The starting design was an antibody Fv, a pair of heavy and light variable domains, set against a LexA family transcriptional regulator from Sphingomonas. It had no reliably predicted position on that target. All structures here were modelled, and the effect of every sequence change was deduced from those models rather than measured.

Target sequence: MPGFIFDRELVRSRMQEKGVNRSDLAKGVGLPHASAVSKIFNGERAVKVDEAARIYDFLDLRQVEGTGVRSIPIIGLAAAGNWRDAIAMPLGQMVIPDHLTGDRAFAIEVKGDSMNLLIDDGGWVAIDPEDQVLKAGKCYLIQNDEFGVTVKRYMSKPARFEPVSDNPEHKAFEVTDVRYHILGRVVWKGEPL

Starting design: VH: QVQLQQSGAELVKPGASVKISCKASGVTSTGYYLNWVKQRPGKGLEWIGQINPYDGAANYNGKFKGKATLTADKSSSTAYMQLSSLSSEDSAVYFCARYTAVPFPSAMEYWGQGTSVTVSS VL: DIQMTQTTSSLSASLGDRVTISCRASQDVKDYLNWYQQKPDGTVKLLIYYADELASGVPSRFSGSGSGTDYSLTISNLEQEDIATYFCQQDWSYPTTFGGGTKLEIK

Predicted complex (target, then binder):
């Protein structure tokens, strides 16, 4: 649900700055009395969306929009090995949820069957290059001299990368056997149906 | 803070073996690889290999296969390097070094003080 | 193996100078290039990683640059404590390899 975010500390600080007490606020926004304001700040009463909007308007606060969407550049899989350069000349743009990643996310265009247990040819995956922490079960964009740029699933016990493809030509490897570099975590996917 | 404390200087005869240690202390995170680096005067730095101190898995520079053996004792947080069949070319300072937390970007952030090995007849 | 070359083995400069130390790789190392400082007492410290990222606690007068096969370490406003030998390292492929070092002296 796209939503208004009610920041109690911001509201309290703005009231102090403007010299607005709880009674003033209650009157200004149509709450029955100052104790209703106190219960909102104490967490004893939920604030309704329309009440939160009236409070922000009364205090001249800008509403912080909830989660939305944003556009990220699409690049080719092989080009992702140098993604900082490649995003300057993108193949296109992809829309993702705004809160999903940090600022430097990019998408890669899926070609072939290297990820067909995750996504089919013709789709895209979004990469957060700032998410480098290996967690079992998560997928990562990785590279090295031997296999180039690819997506694999990290697993523990033993620490290894597994293919996300049913093509047996794509191999698993243990993290101690091969020098590899993480380009980021796969955080979103999309495909035309 | 992570600290790496290495064993003291060694004076050894040609043909002998030596075992040097590297003990880790401070903030602990599992799965850190420990690396060994050789420095001869005038020859710069050479990577010998790395070991996972929790499972003992090791990877070696091919130039040091058969010369160096890496082991670890996780109960004491101590890694070891044994150098065998010592010759004058093995006279060097040997460092242990630990990477920044895996994964990215990683580099040898923590270094031991070095252990001098002198091979003389 | 990837060869790392620091053609300047020794360099002399004055306090307050701007100094640049070069490092060349025998092939593209994809910015997996680190710089280390070794003080005269033998202690080693990471300065720069991933070509241009400053390590924690390192003064901002140190900076890294370059890409592909050619990389540089720059020290601005040279200070007495910067007397050291500086090594580059590629960490793109095994074996990880180091340059021969550049010894920096003041005066």
């Amino acid at each position: 649900m796209p939503g208004f975010i009610f920041d109690r500390e911001l509201v309290r600080s703005r009231m102090q700055e403007k010299g607005v007490n709880r009674s003033d606020l209650a009157k200004g926004v149509g709450l029955p009395h100052a104790s209703a304001v106190s219960k909102i700040f104490n967490g004893e009463r939920a604030v309704k969306v329309d009440e939160a909007a009236r409070i922000y308007d009364f205090l001249d606060l800008r509403q912080v929009e909830g989660t939305g969407v944003r556009s990220i550049p699409i690049i080719g899989l092989a080009a992702a090995g140098n993604w900082r350069d490649a995003i300057a000349m993108p193949l296109g743009q992809m829309v993702i949820p705004d809160h999903l990643t940090g600022d430097r996310a990019f998408a890669i265009e899926v070609k072939g069957d290297s990820m067909n247990l995750l996504i089919d040819d013709g789709g895209w995956v979004a990469i957060d290059p700032e998410d480098q922490v290996l967690k079992a079960g998560k997928c990562y964009l990785i590279q090295n001299d031997e296999f180039g740029v690819t997506v694999k699933r990290y697993m523990s016990k033993p620490a290894r990368f597994e293919p996300v493809s049913d093509n047996p030509e794509h191999k698993a490897f243990e993290v101690t056997d091969v020098r590899y570099h993480i380009l980021g975590r796969v955080v979103w996917k999309g495909e035309p149906l | 803070q992570v600290q790496l404390q290495q064993s003291g200087a060694e004076l050894v005869k040609p043909g002998a073996s030596v075992k040097i240690s590297c003990k880790a202390s401070g903030v602990t995170s599992t799965g850190y690889y420990l690396n060994w680096v050789k420095q001869r005067p005038g020859k710069g730095l050479e990577w010998i290999g790395q070991i996972n101190p929790y499972d003992g898995a090791a990877n070696y520079n091919g130039k040091f296969k058969g010369k160096a053996t890496l082991t670890a004792d996780k109960s004491s947080s101590t890694a070891y390097m044994q150098l065998s069949s010592l010759s004058s070319e093995d006279s060097a300072v040997y460092f242990c070094a630990r990477y920044t937390a895996v994964p990215f970007p990683s580099a040898m952030e923590y270094w031991g003080q070095g252990t001098s090995v002198t091979v003389s007849s | 193996d990837i060869q790392m070359t620091q053609t300047t083995s020794s360099l002399s400069a004055s306090l307050g100078d701007r100094v640049t130390i070069s490092c060349r790789a025998s092939q593209d190392v994809k910015d997996y290039l680190n710089w280390y400082q070794q003080k005269p007492d033998g202690t080693v410290k990471l300065l720069i990683y991933y070509a241009d990222e400053l390590a924690s606690g390192v003064p901002s007068r140190f900076s890294g640059s370059g890409s592909g096969t050619d990389y540089s370490l720059t020290i601005s406003n040279l200070e007495q404590e910067d007397i050291a030998t500086y090594f580059c390292q590629q960490d793109w492929s095994y074996p990880t390899t180091f340059g021969g070092g550049t010894k920096l002296e003041i005066k």

Binder residues carry the prefix H: (heavy) or L: (light), and target residues carry none. Numbering is sequential along each chain, without an antibody numbering scheme. Each variant was built on, and compared with, the current lead, initially the starting design.

## Variant 1

The substitutions H:Y33H in CDR-H1 and H:N59D in CDR-H2 were predicted to weaken binding. They replaced a phenol with a smaller imidazole and a neutral amide with an acid. Neither this variant nor the lead docked convincingly, so contacts could not explain the difference.

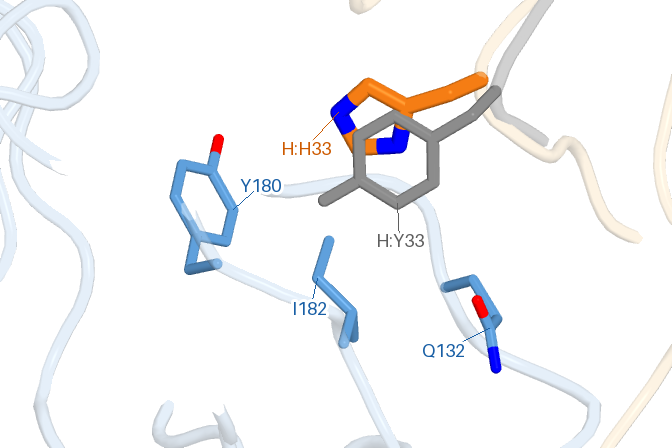
H:Y33H near Gln132, Tyr180 and Ile182, with the old binder overlaid on the new pose, the old side chain gray, the new one orange and target residues blue. Throughout, dashed lines are the polar contacts of just the one model drawn; some don't hold up in repeat predictions, and the text doesn't count them.

## Variant 2

With H:F104Q, L:Y32V and L:S93W, computed binding went down. CDR-H3 and CDR-L1 each gave up an aromatic ring while CDR-L3 gained a bulky indole. The placement remained uncertain.

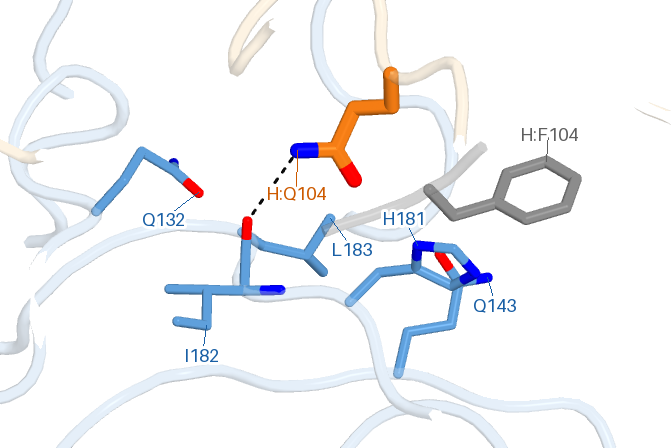
H:F104Q, overlaid on the new pose, with Gln132, Gln143, His181 and Ile182.

## Variant 3

Predicted binding was weaker for L:Y32T, L:D91E and L:W92S. Small hydroxyl-bearing residues replaced large aromatics, and the CDR-L3 acid grew by a methylene. Less surface for packing was a possible cause, although no dependable pose supported it.

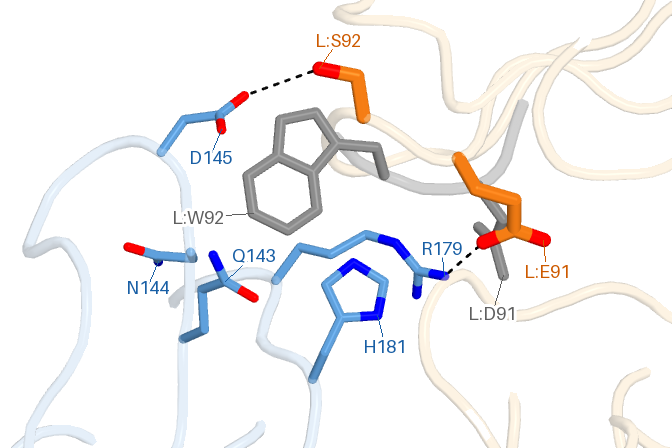
L:W92S and L:D91E with Gln143, Asn144, Asp145, Arg179 and His181.

## Variant 4

The combination of L:Y32I, L:Y50S and L:D91Q was expected to hurt. It took tyrosines from CDR-L1 and CDR-L2 and a negative charge from CDR-L3, without establishing a binding site.

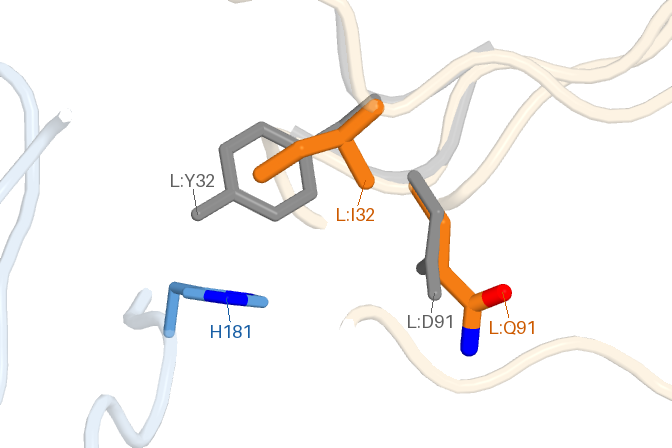
L:Y32I and L:D91Q, overlaid on the new pose, with His181.

## Variant 5

A variant carrying L:D91V, L:W92F and L:Y94V was predicted to bind more weakly. CDR-L3 lost a carboxylate, an indole NH and a hydroxyl, all groups able to form directional hydrogen bonds. The more apolar loop found no definite partner.

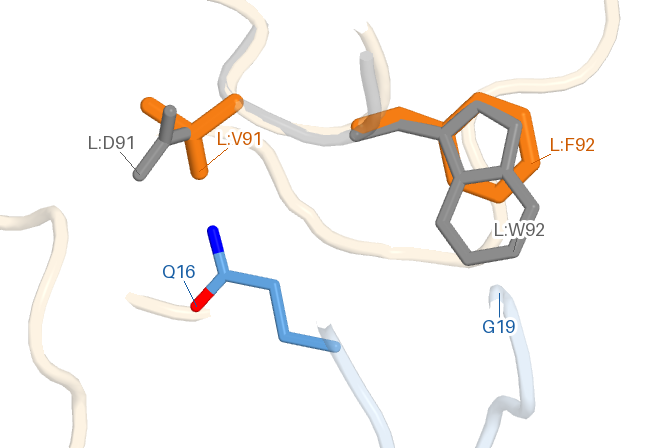
L:W92F and L:D91V, overlaid on the new pose, with Gln16 and Gly19.

## Variant 6

Computed binding went down with H:Y33D, H:S106I and L:Y94F. These put an acid in CDR-H1, added a branched hydrocarbon to CDR-H3 and removed a hydroxyl from CDR-L3. With the pose unresolved, their separate effects could not be judged.

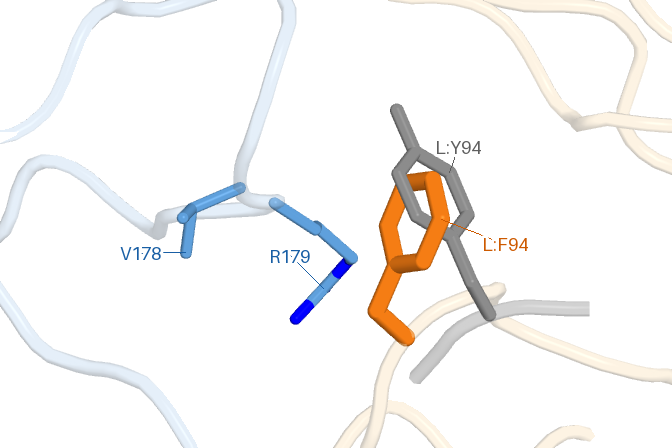
L:Y94F with Val178 and Arg179.

## Variant 7

Together, L:W92L and L:Y94A were predicted to weaken binding. Both lay in CDR-L3, which lost its broad aromatic faces. The models again offered no trustworthy contacts to account for the result.

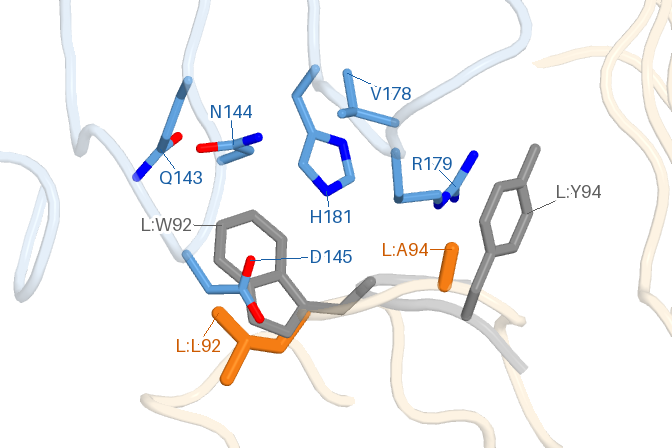
L:W92L and L:Y94A with Gln143, Asn144, Asp145, Val178, Arg179 and His181.

## Variant 8

H:Y33V, L:E53S and L:D91Y gave weaker predicted binding. The heavy chain lost a ring, and the light chain lost acids from CDR-L2 and CDR-L3, the latter replaced by a bulky phenol. How the Fv sat remained unclear.

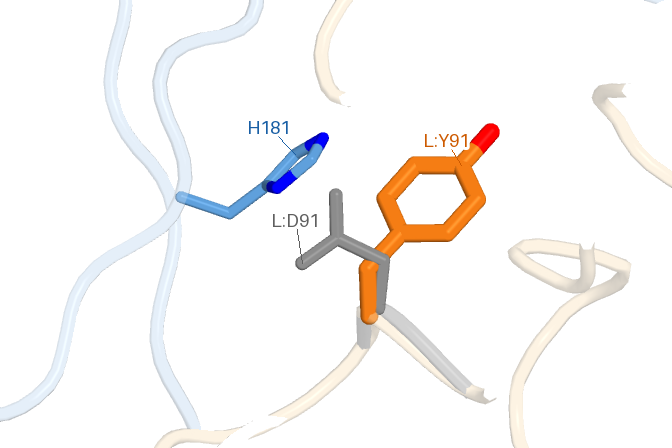
L:D91Y, overlaid on the new pose, with His181.

## Variant 9

The set H:Y33P, H:P103L and L:D91K was expected to hurt. Proline restricts the backbone, so adding it to CDR-H1 and removing it from CDR-H3 could have reshaped both loops, while lysine reversed a charge in CDR-L3. No settled pose emerged to distinguish these effects.

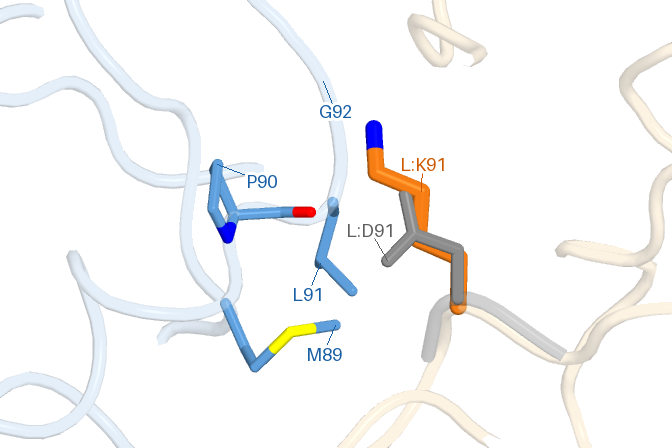
L:D91K, overlaid on the new pose, with Met89, Pro90, Leu91 and Gly92.

## Variant 10

With H:P103V, H:S106Y and L:Y94I, the Fv was predicted to bind more weakly. CDR-H3 exchanged a backbone constraint for added bulk, and CDR-L3 traded a ring for a branched chain. The docking was still ambiguous.

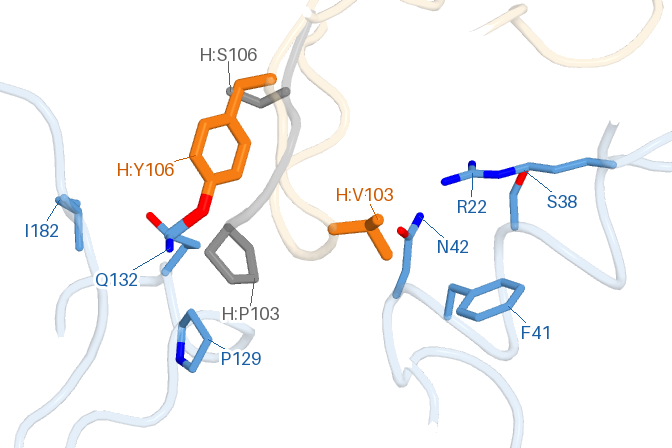
H:S106Y and H:P103V, overlaid on the new pose, with target residues including Phe41, Pro129, Gln132 and Ile182.

## Variant 11

Predicted binding was weaker after H:F104Y and L:D91N. Both nearly preserved shape, adding a hydroxyl in CDR-H3 and neutralizing an acid in CDR-L3. No reliable interface showed why this mattered, and the starting design remained the current lead.

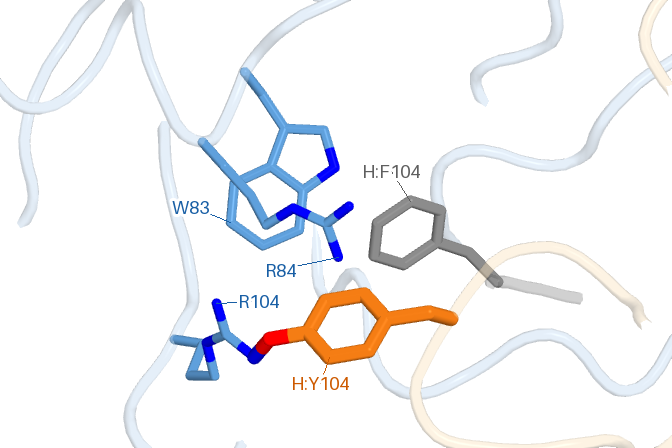
H:F104Y, overlaid on the new pose, with Trp83, Arg84 and Arg104.

## Variant 12

H:Y54D, H:A101S and L:Y94F were predicted to strengthen binding, and the variant became the current lead. The Fv now took up a defined position. In CDR-L3, L:Phe94 lay against the target's loop residue Arg179, a reasonable pairing because an aromatic face can accommodate both the hydrocarbon stem and the flat cationic tip of arginine.

Neither H:Asp54 in CDR-H2 nor H:Ser101 in CDR-H3 touched the target consistently. Even so, the phenylalanine could not be given the credit, since L:Y94F had also been part of variant 6. Its effect may have depended on its companions, or they may have supplied the gain themselves.

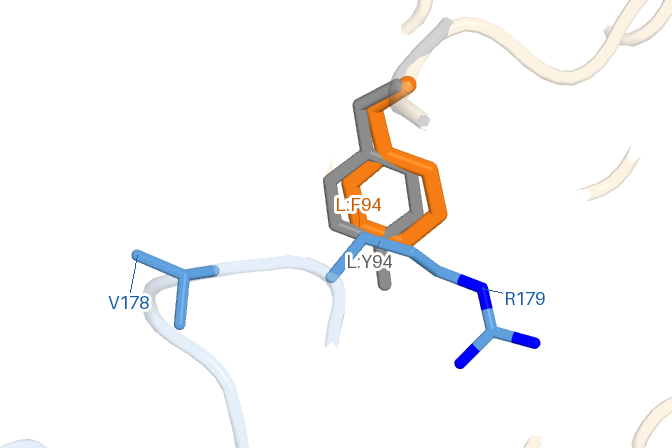
L:Y94F with Val178 and Arg179.

## Variant 13

Computed binding went down with L:Y32F and L:F94V. In the current lead, L:Tyr32 of CDR-L1 hydrogen-bonded to Gln143 and rested against His181, both on target strands, while L:Phe94 covered Arg179. Phenylalanine at L:32 kept the ring but lacked the hydroxyl, and valine at L:94 offered less reach and no aromatic face. The defined pose was lost, plausibly because one or both contacts had helped to hold it, and neither substitution was kept.

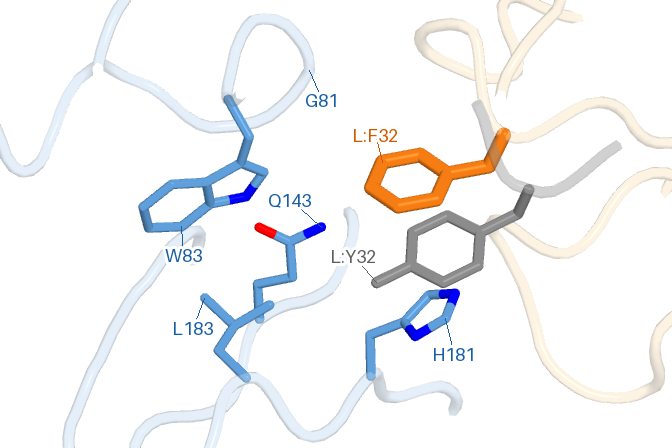
L:Y32F with Gly81, Trp83, Gln143, His181 and Leu183.

## Variant 14

The variant with H:Y33E, H:P105Y and H:S106Q was predicted to bind more tightly and became the current lead. The substituted residues themselves explained little. H:Tyr33 had packed against Thr176 and H:Ser106 had hydrogen-bonded to Arg179, whereas their replacements made no persistent contact. H:Tyr105 only grazed Gln132, at a position where proline had lacked a regular partner.

The pose shifted, however. H:Asn59 lost its hydrogen bond to the Thr176 backbone, while the unchanged H:Phe104 settled against Trp83, Arg104 and Pro129. An indole, an arginine stem and a proline ring make a suitable bed for a phenyl group. Removing the neighboring proline may have freed CDR-H3 to reach it, though no variant tested that alone.

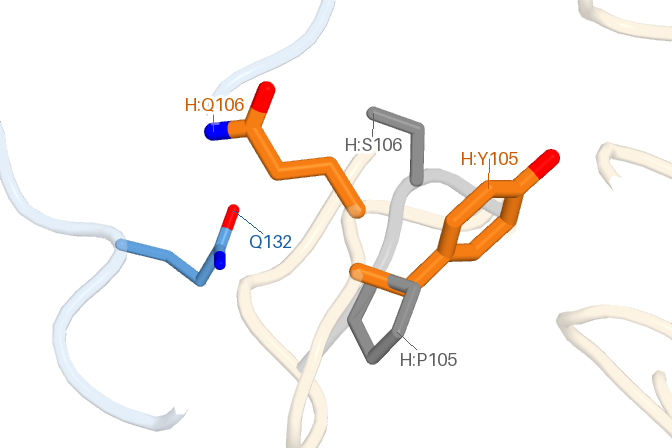
H:S106Q and H:P105Y, overlaid on the new pose, with Gln132.

## Variant 15

H:L34M and L:S93Y were expected to help, and both were carried into the current lead. L:Ser93 in CDR-L3 had only brushed Arg179, whereas the longer tyrosine reached the loop residue Asp145 and packed against it. Tyrosine suits such polar surroundings because it provides a broad face without being wholly apolar. Neither leucine nor methionine at H:34 in CDR-H1 engaged the target steadily, so any contribution there was probably indirect.

Elsewhere, H:Asn52 and H:Asp55 of CDR-H2 gained hydrogen bonds to Tyr154, and H:Asp55 also met Ser156. The backbone of L:Trp92 lost its hydrogen bond to His181. The gain may therefore have reflected adjustment across the interface as well as the new ring.

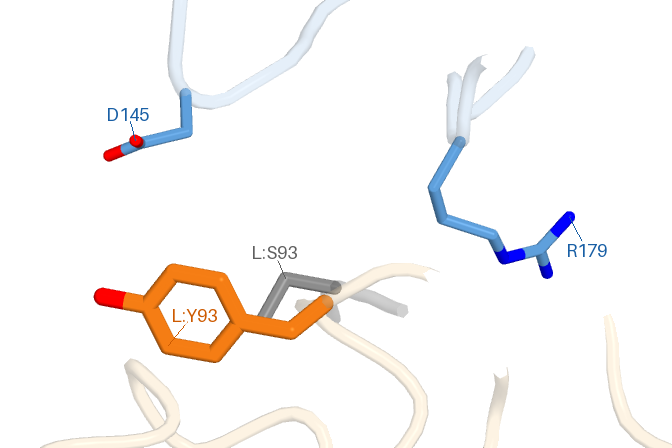
L:S93Y with Asp145 and Arg179.

## Variant 16

Predicted binding was weaker with H:G31K and H:A58S, so the current lead stood. H:Gly31 in CDR-H1 had scarcely met Val133, and the lysine formed a backbone-to-backbone hydrogen bond with it, an interaction that made no use of its charge. Position H:58 in CDR-H2 had no lasting contact as either alanine or serine.

Further hydrogen bonds appeared from H:Asn52, H:Tyr105 and L:Tyr50 to the backbones of Leu134, Arg84 and Gly81, respectively. However, H:Tyr32 no longer packed on Val133, H:Asn52 let go of Tyr154, and the H:Val102 backbone lost its bond to Gln132. The new hydrogen bonds apparently did not make up for the fit they displaced.

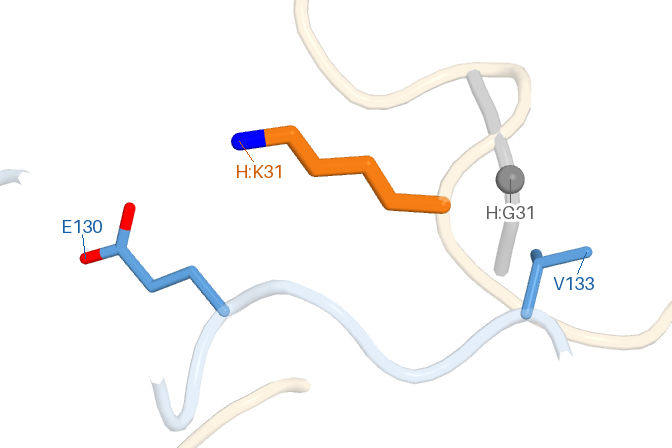
H:G31K, overlaid on the new pose, with Glu130 and Val133.

## Variant 17

With H:V102N, L:Y32Q and L:W92N, computed binding went down sharply, and the substitutions were not kept. In the current lead, L:Trp92 spread over Gln143, Asn144, Asp145 and His181, while L:Tyr32 bonded to Gln143 and also packed on His181. Amides can form hydrogen bonds but cannot supply the same flat surface. H:Val102 in CDR-H3 had bonded to Gln132 through its backbone, which asparagine could in principle also do, although it prefers different conformations.

The Fv no longer had a credible pose. Loss of the light-chain rings was a likely cause, but it could not be separated from the heavy-chain change.

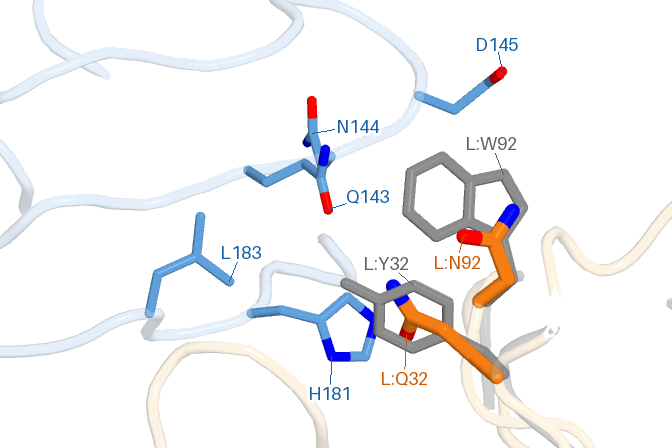
L:W92N and L:Y32Q, with the variant overlaid on the earlier design's pose, beside Gln143, Asn144, Asp145, His181 and Leu183.

## The resulting design and its target

The best design was variant 15, which carried H:Y33E, H:L34M, H:Y54D, H:A101S, H:P105Y, H:S106Q, L:S93Y and L:Y94F. Its predicted binding was far stronger than that of the starting design, although its interface was modelled with only moderate confidence.

Final design: VH: QVQLQQSGAELVKPGASVKISCKASGVTSTGYEMNWVKQRPGKGLEWIGQINPDDGAANYNGKFKGKATLTADKSSSTAYMQLSSLSSEDSAVYFCARYTSVPFYQAMEYWGQGTSVTVSS VL: DIQMTQTTSSLSASLGDRVTISCRASQDVKDYLNWYQQKPDGTVKLLIYYADELASGVPSRFSGSGSGTDYSLTISNLEQEDIATYFCQQDWYFPTTFGGGTKLEIK

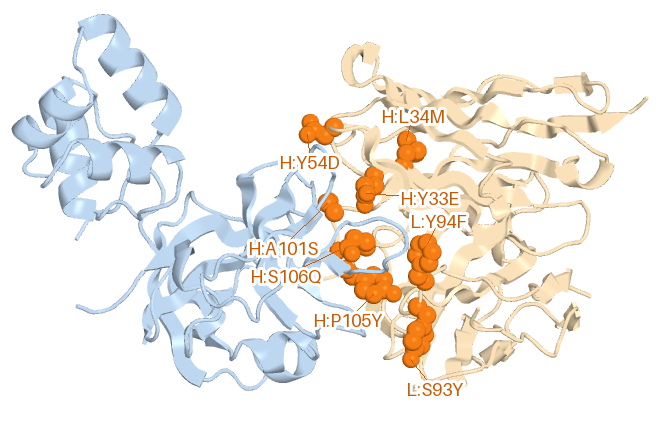
The final complex, with the target pale blue, the binder pale orange and the side chains that differ from the start as orange spheres.

The predictions favored aromatic packing in two regions. In CDR-H3, H:Phe104 lay against Trp83, Ile87, Phe106 and Pro129, supported by H:Pro103 against Arg104, Pro129 and Glu130. On the light chain, L:Tyr32, L:Trp92, L:Tyr93 and L:Phe94 together covered Gln143 to Asp145, Asp177 to Arg179, and His181. L:Tyr50 added packing on the helical Trp83 and Arg84.

Around these rings, the models favored complementary charges. L:Asp91 paired with Arg179, L:Asp52 and L:Glu53 with Arg84, and the framework residue H:Lys65 with Asp177. H:Asp54, without a steady partner when introduced, formed a salt bridge with Lys135 in this design, although H:Lys74 lay close to that same positive charge and was a possible liability.

Hydrogen-bonding side chains completed the favored arrangement. H:Gln106 now reached Gln132 and the Ile182 backbone, while the backbones of H:Val102 and H:Tyr105 also held Gln132. H:Asn52 and H:Asp55 engaged Tyr154, H:Tyr99 engaged Arg179, and H:Asn59 met the backbone of the loop from Val175 to Val178.

The predictions argued against stripping the rings from L:32, L:92 and L:94, and against trading the established fit near Gln132, Val133 and Tyr154 for new backbone bonds. Every variant that replaced L:Asp91 or H:Phe104 also had weaker predicted binding, though all of those preceded a defined pose. Because substitutions always came in groups, the evidence favored preserving this overall pattern more firmly than it favored any single residue.